# Substitutions in a minibinder against a TetR family protein

The target is a transcriptional regulator from Eubacteriales that contains a TetR C-terminal domain of the Firmicutes type.

Target sequence: MNSRETPASDRMKERIAACLKCLMETKPLTKISIREITDNCHINRGTFYYHFQDIYSVVKWILEKEAYSYLDAYTTLLTYEDAVRFILDYARSNQYIVKCALDTFAMEELKLFFHKDIHRTIKSLISEIASDRQVSEHYLEFLTNFYSYALVNLLIGWIKNGMKEDDDTIVRQIRTVVSGTINQALKNAEKEHC

Starting binder: SHNLTPEQFKELKEALYEVMKKGAMAKNYKQADEAKQYFIKILKKYKKYFSKKDKKEIDEIIKDLENVDKDGINYTIRDNLKKFNEKVAQ

The two are predicted to dock like this:
Amino acid sequence: MNSRETPASDRMKERIAACLKCLMETKPLTKISIREITDNCHINRGTFYYHFQDIYSVVKWILEKEAYSYLDAYTTLLTYEDAVRFILDYARSNQYIVKCALDTFAMEELKLFFHKDIHRTIKSLISEIASDRQVSEHYLEFLTNFYSYALVNLLIGWIKNGMKEDDDTIVRQIRTVVSGTINQALKNAEKEHC
Amino acid sequence: SHNLTPEQFKELKEALYEVMKKGAMAKNYKQADEAKQYFIKILKKYKKYFSKKDKKEIDEIIKDLENVDKDGINYTIRDNLKKFNEKVAQ
């Protein structure tokens, strides 16, 4: 048998996460108790605490494991545009979780969640564009950080403003800025011996 | 270890992104199963462009996906998507 079943711990975590997401459709995270989660899942508190320290740990796990695990599975083919699209799609499909993270002290976790794959994919893009230019590794790292932080904060702002713009418009706008300015920034850096 | 043209590679990459999206956005078993079936369809469509060794491994991936139960479906999609994407990137 070639069973590739999910470890029992991950299956229970997924069940707890689904119960929390269900409750969050009807009320804010601050009004949800662990007792409500365990009642909804038909588990005891001992089972909950075996897997999670608190409700914030469940939210963090949802962001890291549901979204990140799928993005990680795609990472070898991932472009920065794909990473941006995924974040937009995930946020729109899971707005209760994402908005909850913004309204609580989970902001740094949300930023870290977006940043990892955006940074990696922007670094890959910049390296490709810079392949035949004489620019220092130090400057390439600077430029990678510059665009990555900008993109992460644009996405955070989009979420805070109610996710109003559609995905294709946002990706198109980002593309015109990223493509046009990266090449010019590298040209300028080469001229200045950066 | 494939002989995809650049156009075929782009098409496959877009299809695999769609598998990832369908899996990540699935809210219930029915939607997770739809992601799985789409992934199987993509695997079967593109298998012919891979080496004999990789074709055997792709068949194992398809078998895993076809045999997974309700509790293991998300993990099995993610795990096998990673395995196949690594072959595509080589």
């Amino acid at each position: 048998m070639n069973s590739r079943e999910t470890p029992a711990s991950d299956r229970m975590k997924e069940r707890i996460a689904a119960c929390l997401k269900c409750l969050m459709e009807t009320k804010p995270l601050t009004k949800i108790s662990i007792r409500e989660i365990t009642d909804n899942c038909h588990i005891n508190r001992g089972t909950f605490y075996y897997h999670f320290q608190d409700i914030y740990s469940v939210v963090k796990w949802i962001l890291e494991k549901e979204a990140y695990s799928y993005l990680d599975a795609y990472t070898t083919l991932l472009t920065y545009e794909d990473a941006v699209r995924f974040i937009l799609d995930y946020a729109r499909s899971n707005q209760y979780i994402v908005k909850c993270a913004l309204d609580t002290f989970a902001m740094e976790e949300l930023k870290l969640f977006f940043h990892k794959d955006i940074h990696r994919t922007i670094k890959s893009l910049i390296s490709e564009i810079a392949s035949d230019r004489q620019v220092s590794e130090h400057y390439l790292e600077f430029l990678t950080n510059f665009y990555s932080y900008a993109l992460v904060n644009l996405l955070i702002g989009w979420i805070k403003n109610g996710m109003k713009e559609d995905d294709d418009t946002i990706v198109r706008q980002i593309r015109t800025v990223v493509s046009g300015t990266i090449n010019q920034a590298l040209k300028n850096a080469e001229k200045e011996h950066c | 270890s494939h002989n995809l043209t650049p156009e075929q590679f782009k098409e496959l990459k877009e299809a695999l992104y769609e598998v990832m999206k369908k899996g990540a956005m699935a809210k219930n078993y029915k939607q997770a199963d739809e992601a799985k079936q789409y992934f199987i369809k993509i695997l079967k469509k593109y298998k012919k462009y891979f080496s004999k060794k990789d074709k055997k491994e792709i068949d194992e991936i398809i078998k895993d996906l076809e045999n997974v139960d309700k509790d293991g479906i998300n993990y099995t999609i993610r795990d096998n998507l990673k395995k196949f994407n690594e072959k595509v990137a080589q």

All structures and binding outcomes here are computed, and none has been checked by experiment.

## Lysine 13 to alanine, aspartate 69 to glutamate, alanine 89 to lysine

True or false: this mutant is predicted to bind less well than its parent, the best design so far.

Prediction: True, far less well.

No reliable complex emerges, so the starting binder remains the parent. There, Lys13 in helix 1 hydrogen-bonds to the target's Tyr74 and Leu77 and forms a salt bridge with its Asp82. The binder's Asp69 has no lasting contact, and its Ala89 only grazes the target. Losing the lysine is a plausible cause, but the three effects cannot be separated.

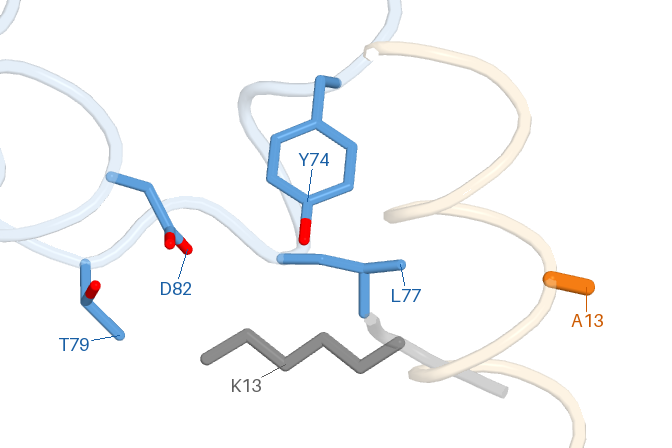
Lysine 13 to alanine, overlaid on the parent's pose near target Tyr74, Leu77 and Asp82, with the old side chain gray, the new one orange and target residues blue. The close-ups each come from a single predicted structure, whose polar contacts are dashed; only those that persist from model to model count as bonds in the text.

## Alanine 89 to valine

Would you expect alanine 89 to valine to help the binder engage the target?

Prediction: No, engagement seems unaffected.

At the end of helix 4, valine rests against the target's Thr76 and Leu77, which alanine only brushes. Elsewhere, the binder's Lys13 loses its salt bridge and its Asn85 loses a hydrogen bond, perhaps cancelling the gain. The parent stays.

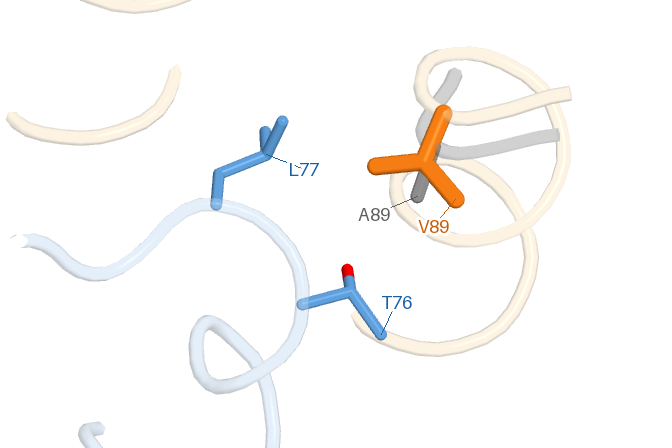
Alanine 89 to valine, beside target Thr76 and Leu77.

## Lysine 13 to leucine

Does lysine 13 to leucine impair predicted binding?

Prediction: Yes, severely.

The model finds no convincing pose, and the mutant is dropped. Leucine is hydrophobic like lysine's stem but lacks its reach and charged tip, which probably matter beside the target's Leu77 and Asp82. The salt bridge alone is an unlikely explanation, since the previous mutant fares adequately without it.

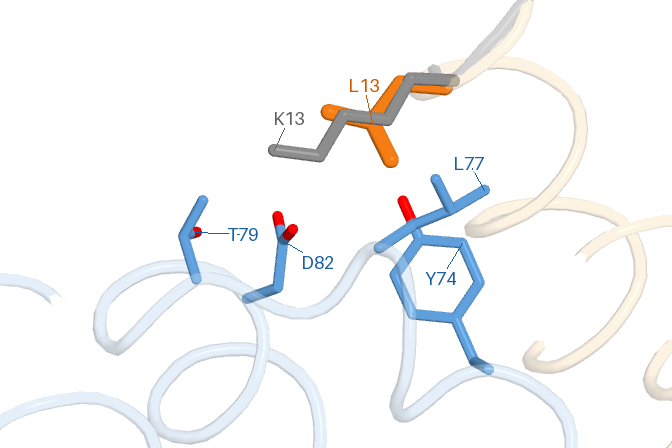
Lysine 13 to leucine, overlaid on the parent's pose near target Tyr74, Leu77 and Asp82.

## Leucine 16 to methionine

After leucine 16 to methionine, does predicted binding go down?

Prediction: No, it stays level.

Both side chains sit in helix 1, just skimming the target's Tyr74 and Leu77. Flexible methionine, similar in size and character, seems to fill the same space. Leucine is retained.

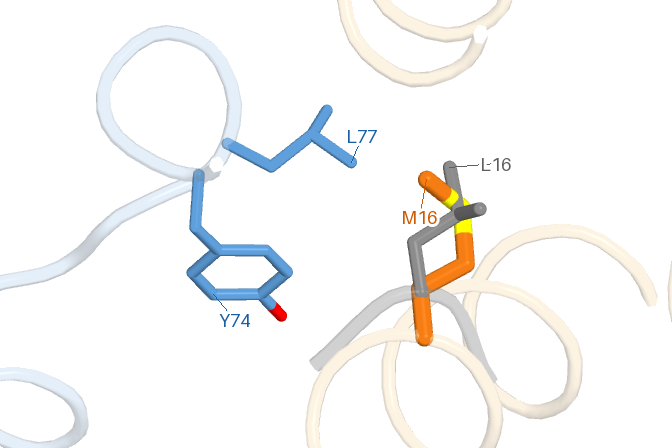
Leucine 16 to methionine, near target Tyr74 and Leu77.

## Glycine 23 to tyrosine, alanine 24 to isoleucine, leucine 81 to tryptophan

Which way does predicted affinity move with these three substitutions?

Prediction: Steeply downward.

In the parent, Gly23 and Ala24 of helix 1 lie by the target's Tyr70, with Ala24 also against its Phe86. Leu81 in helix 4 covers the target's Ala73. The mutant enlarges all three, yields no dependable pose and is discarded. Crowding is likely, though no single position can be blamed.

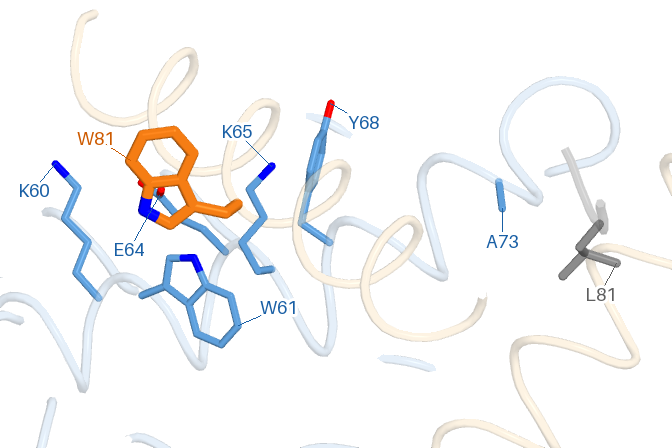
Leucine 81 to tryptophan, overlaid on the parent's pose near target Trp61, Tyr68 and Ala73.

## Glycine 23 to isoleucine

True or false: with glycine 23 to isoleucine, the binder is predicted to fall short of its parent.

Prediction: True, by a wide margin.

This substitution alone leaves no credible complex. Glycine lightly touches the target's Tyr70, and a bulky, branched replacement probably keeps helix 1 from settling there. The parent is unchanged.

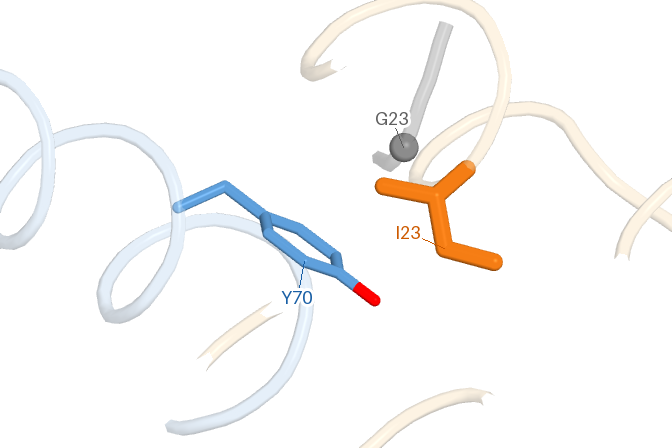
Glycine 23 to isoleucine, beside target Tyr70.

## Glycine 23 to alanine

Should glycine 23 to alanine help the binder engage the target?

Prediction: No, it makes little difference.

The added methyl group meets the target's Tyr70, while the binder's Ile77 loses contact with that ring. The binder's Tyr75 gains a backbone hydrogen bond to target Glu14, and its Lys13 loses the salt bridge. There appears to be room for a methyl group but little more. Glycine stays.

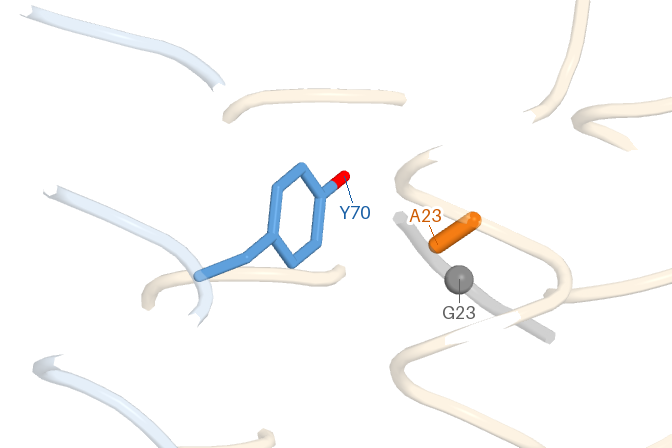
Glycine 23 to alanine, next to target Tyr70.

## Asparagine 85 to serine

Does asparagine 85 to serine weaken predicted binding?

Prediction: No, it improves binding.

Serine in helix 4 keeps the backbone hydrogen bond to the target's Thr76 and the packing against its Leu77, but gives up asparagine's bond to the backbone of target Ala73. The contacts do not explain the gain, though a smaller residue may fit more easily. This mutant becomes the parent.

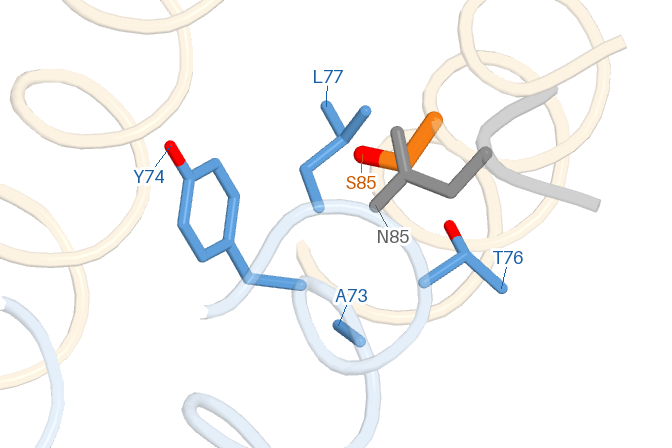
Asparagine 85 to serine, among target Ala73, Tyr74, Thr76 and Leu77.

## Arginine 78 to glutamine

Does predicted binding drop after arginine 78 to glutamine?

Prediction: No, it goes up instead.

Glutamine in helix 4 still lies against the target's Ser69 and Tyr70, without arginine's salt bridge to its Glu14. Meanwhile, the binder's loop residue Lys27 gains a hydrogen bond to target Asn94. Salt bridges near water often contribute little, which may make this one expendable. Gln78 joins Ser85 in the new parent.

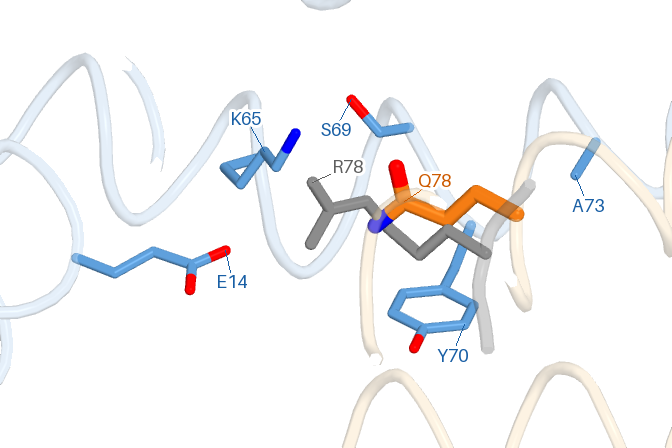
Arginine 78 to glutamine, near target Glu14, Ser69 and Tyr70.

## Valine 88 to tryptophan

In which direction does valine 88 to tryptophan shift predicted affinity?

Prediction: Sharply downward.

Valine in helix 4 nestles against the target's Leu77, whereas tryptophan finds no stable contact. The binder's Ala89 now touches that leucine, apparently a poor replacement. The large ring probably cannot fit where valine does, so valine remains.

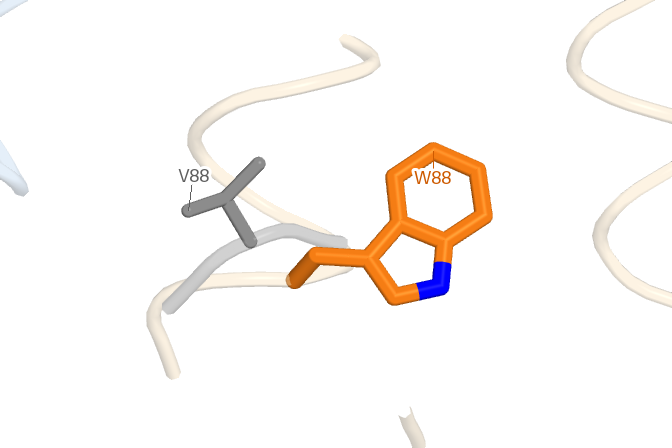
Valine 88 to tryptophan, with the parent overlaid on the mutant's pose and no target residue close enough to draw.

## Aspartate 71 to threonine

True or false: aspartate 71 to threonine lowers predicted binding.

Prediction: False; it binds about as well.

Threonine, early in helix 4, still touches the target's Arg11 but cannot form aspartate's salt bridge with it. That charge pair therefore seems optional. The parent stands.

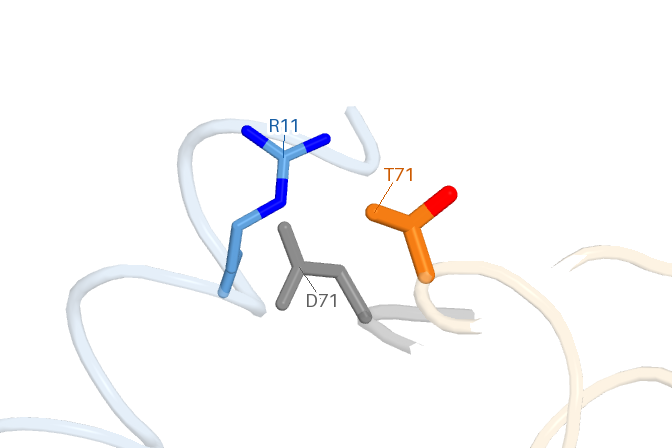
Aspartate 71 to threonine, beside target Arg11.

## Tyrosine 46 to phenylalanine, glutamine 78 to arginine, serine 85 to valine

Would you expect these three substitutions to aid engagement?

Prediction: No, engagement is about the same.

Binder position 46, in helix 2, stays clear of the target. Arg78 restores the salt bridge to target Glu14, and Val85 trades a hydrogen bond to target Thr76 for packing against target Tyr74. The binder's Asp69 replaces its Asp71 as the partner of target Arg11. Gains and losses may offset each other, and nothing is carried forward.

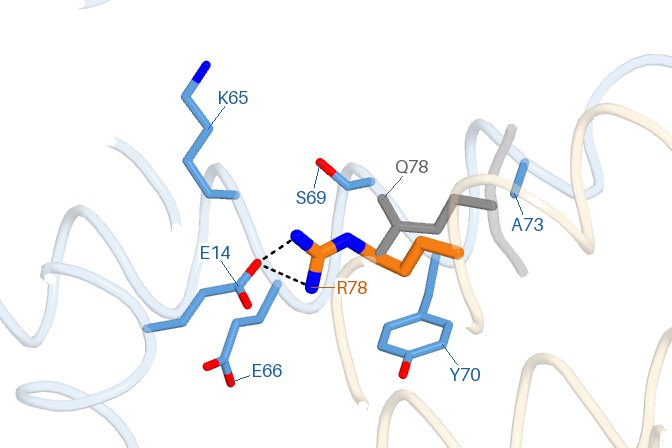
Glutamine 78 to arginine, near target Glu14, Ser69 and Tyr70.

## Tyrosine 17 to tryptophan, glutamine 78 to tryptophan, serine 85 to glutamate

Does this combination impair predicted binding?

Prediction: Yes, badly.

No trustworthy pose is found, and the mutant is set aside. The parent's Tyr17, in helix 1, lies against the target's Tyr74 and Asp82 and hydrogen-bonds to the backbone of its Phe86. Tryptophan lacks tyrosine's hydroxyl, while Trp78 adds bulk and Glu85 brings charge near the target's hydrophobic Leu77. Any of these could be responsible.

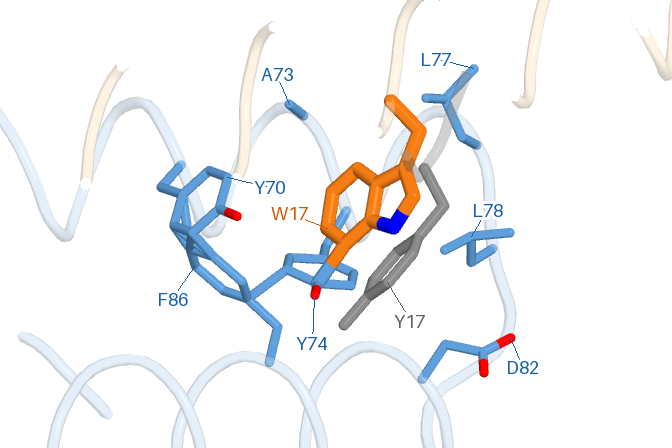
Tyrosine 17 to tryptophan, near target Tyr74, Asp82 and Phe86.

## Leucine 16 to phenylalanine

With leucine 16 to phenylalanine, does predicted binding go down?

Prediction: Yes, a long way.

In the current parent, Leu16 packs against the target's Tyr74, and phenylalanine does too. However, the binder's Tyr17 loses its contact with that ring, even as its Ser85 gains one. Rigid phenylalanine may disturb packing that flexible methionine leaves intact. Leucine is kept.

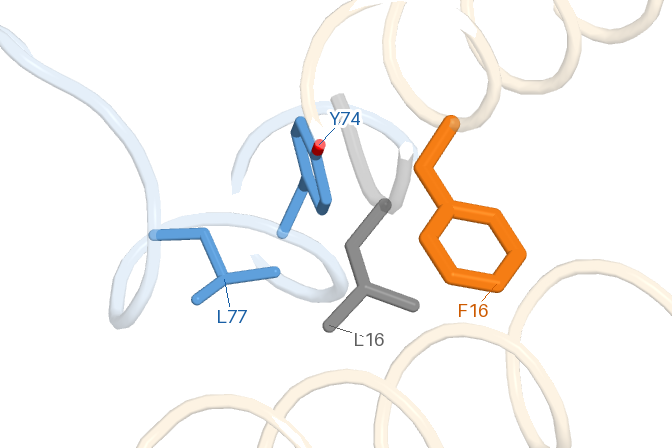
Leucine 16 to phenylalanine, beside target Tyr74 and Leu77.

## Methionine 25 to asparagine, aspartate 71 to tyrosine, asparagine 74 to histidine

Where does predicted affinity head with these three substitutions?

Prediction: Upward.

In helix 1, Met25 packs against the target's Phe86, Asp89 and Tyr90; asparagine instead hydrogen-bonds to its Asp89 and Asn94, a reasonable match for that polar patch. In helix 4, Tyr71 only grazes the target, and the binder's Asp69 takes over the salt bridge to target Arg11. The binder's His74 preserves asparagine's hydrogen bond and packing with target Tyr70, while its Gln78 gains a bond to the backbone of target Lys65. All three substitutions are kept, though none can be credited individually.

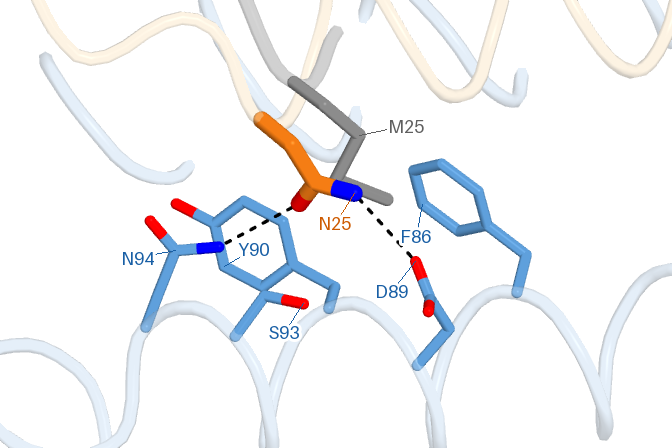
Methionine 25 to asparagine, near target Phe86, Asp89, Tyr90 and Asn94.

## What the predictions favor

This last mutant is the best overall, predicted to bind far better than the starting design. It carries Asn25, Tyr71, His74, Gln78 and Ser85.

Final binder: SHNLTPEQFKELKEALYEVMKKGANAKNYKQADEAKQYFIKILKKYKKYFSKKDKKEIDEIIKDLENVDKYGIHYTIQDNLKKFSEKVAQ

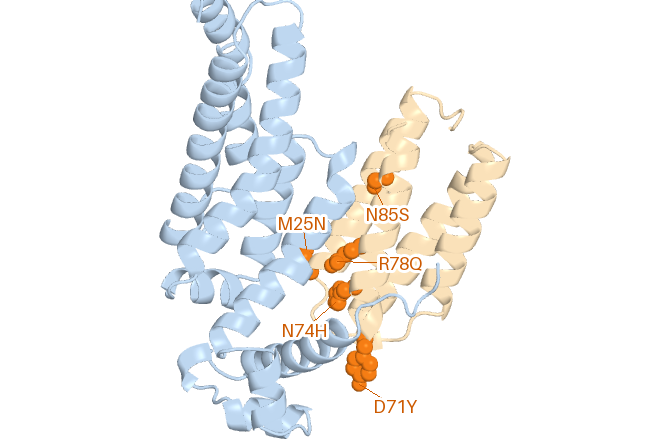
The final complex, with the target pale blue, the binder pale orange and side chains that differ from the start shown as orange spheres.

The predictions favor close packing by helices 1 and 4. The binder's Leu16, Tyr17, Met20 and Ala24 cover the target's aromatic patch of Tyr70, Tyr74 and Phe86. Its Lys13, Ser85 and Val88 gather around target Leu77, while its Ile77 and Leu81 rest on target Tyr70 and Ala73, respectively.

On the binder, the models favor lysine at 13, a flexible hydrophobic residue at 16, glycine or alanine at 23, and compact residues at 85 and 88. Neutral polar side chains do well at 78 and, as part of a combined change, at 25. Individual salt bridges to the target's Arg11, Glu14 and Asp82 appear dispensable.

The changes to avoid are leucine at binder position 13 and added bulk at 16, 23 or 88, each of which is predicted to weaken binding greatly on its own.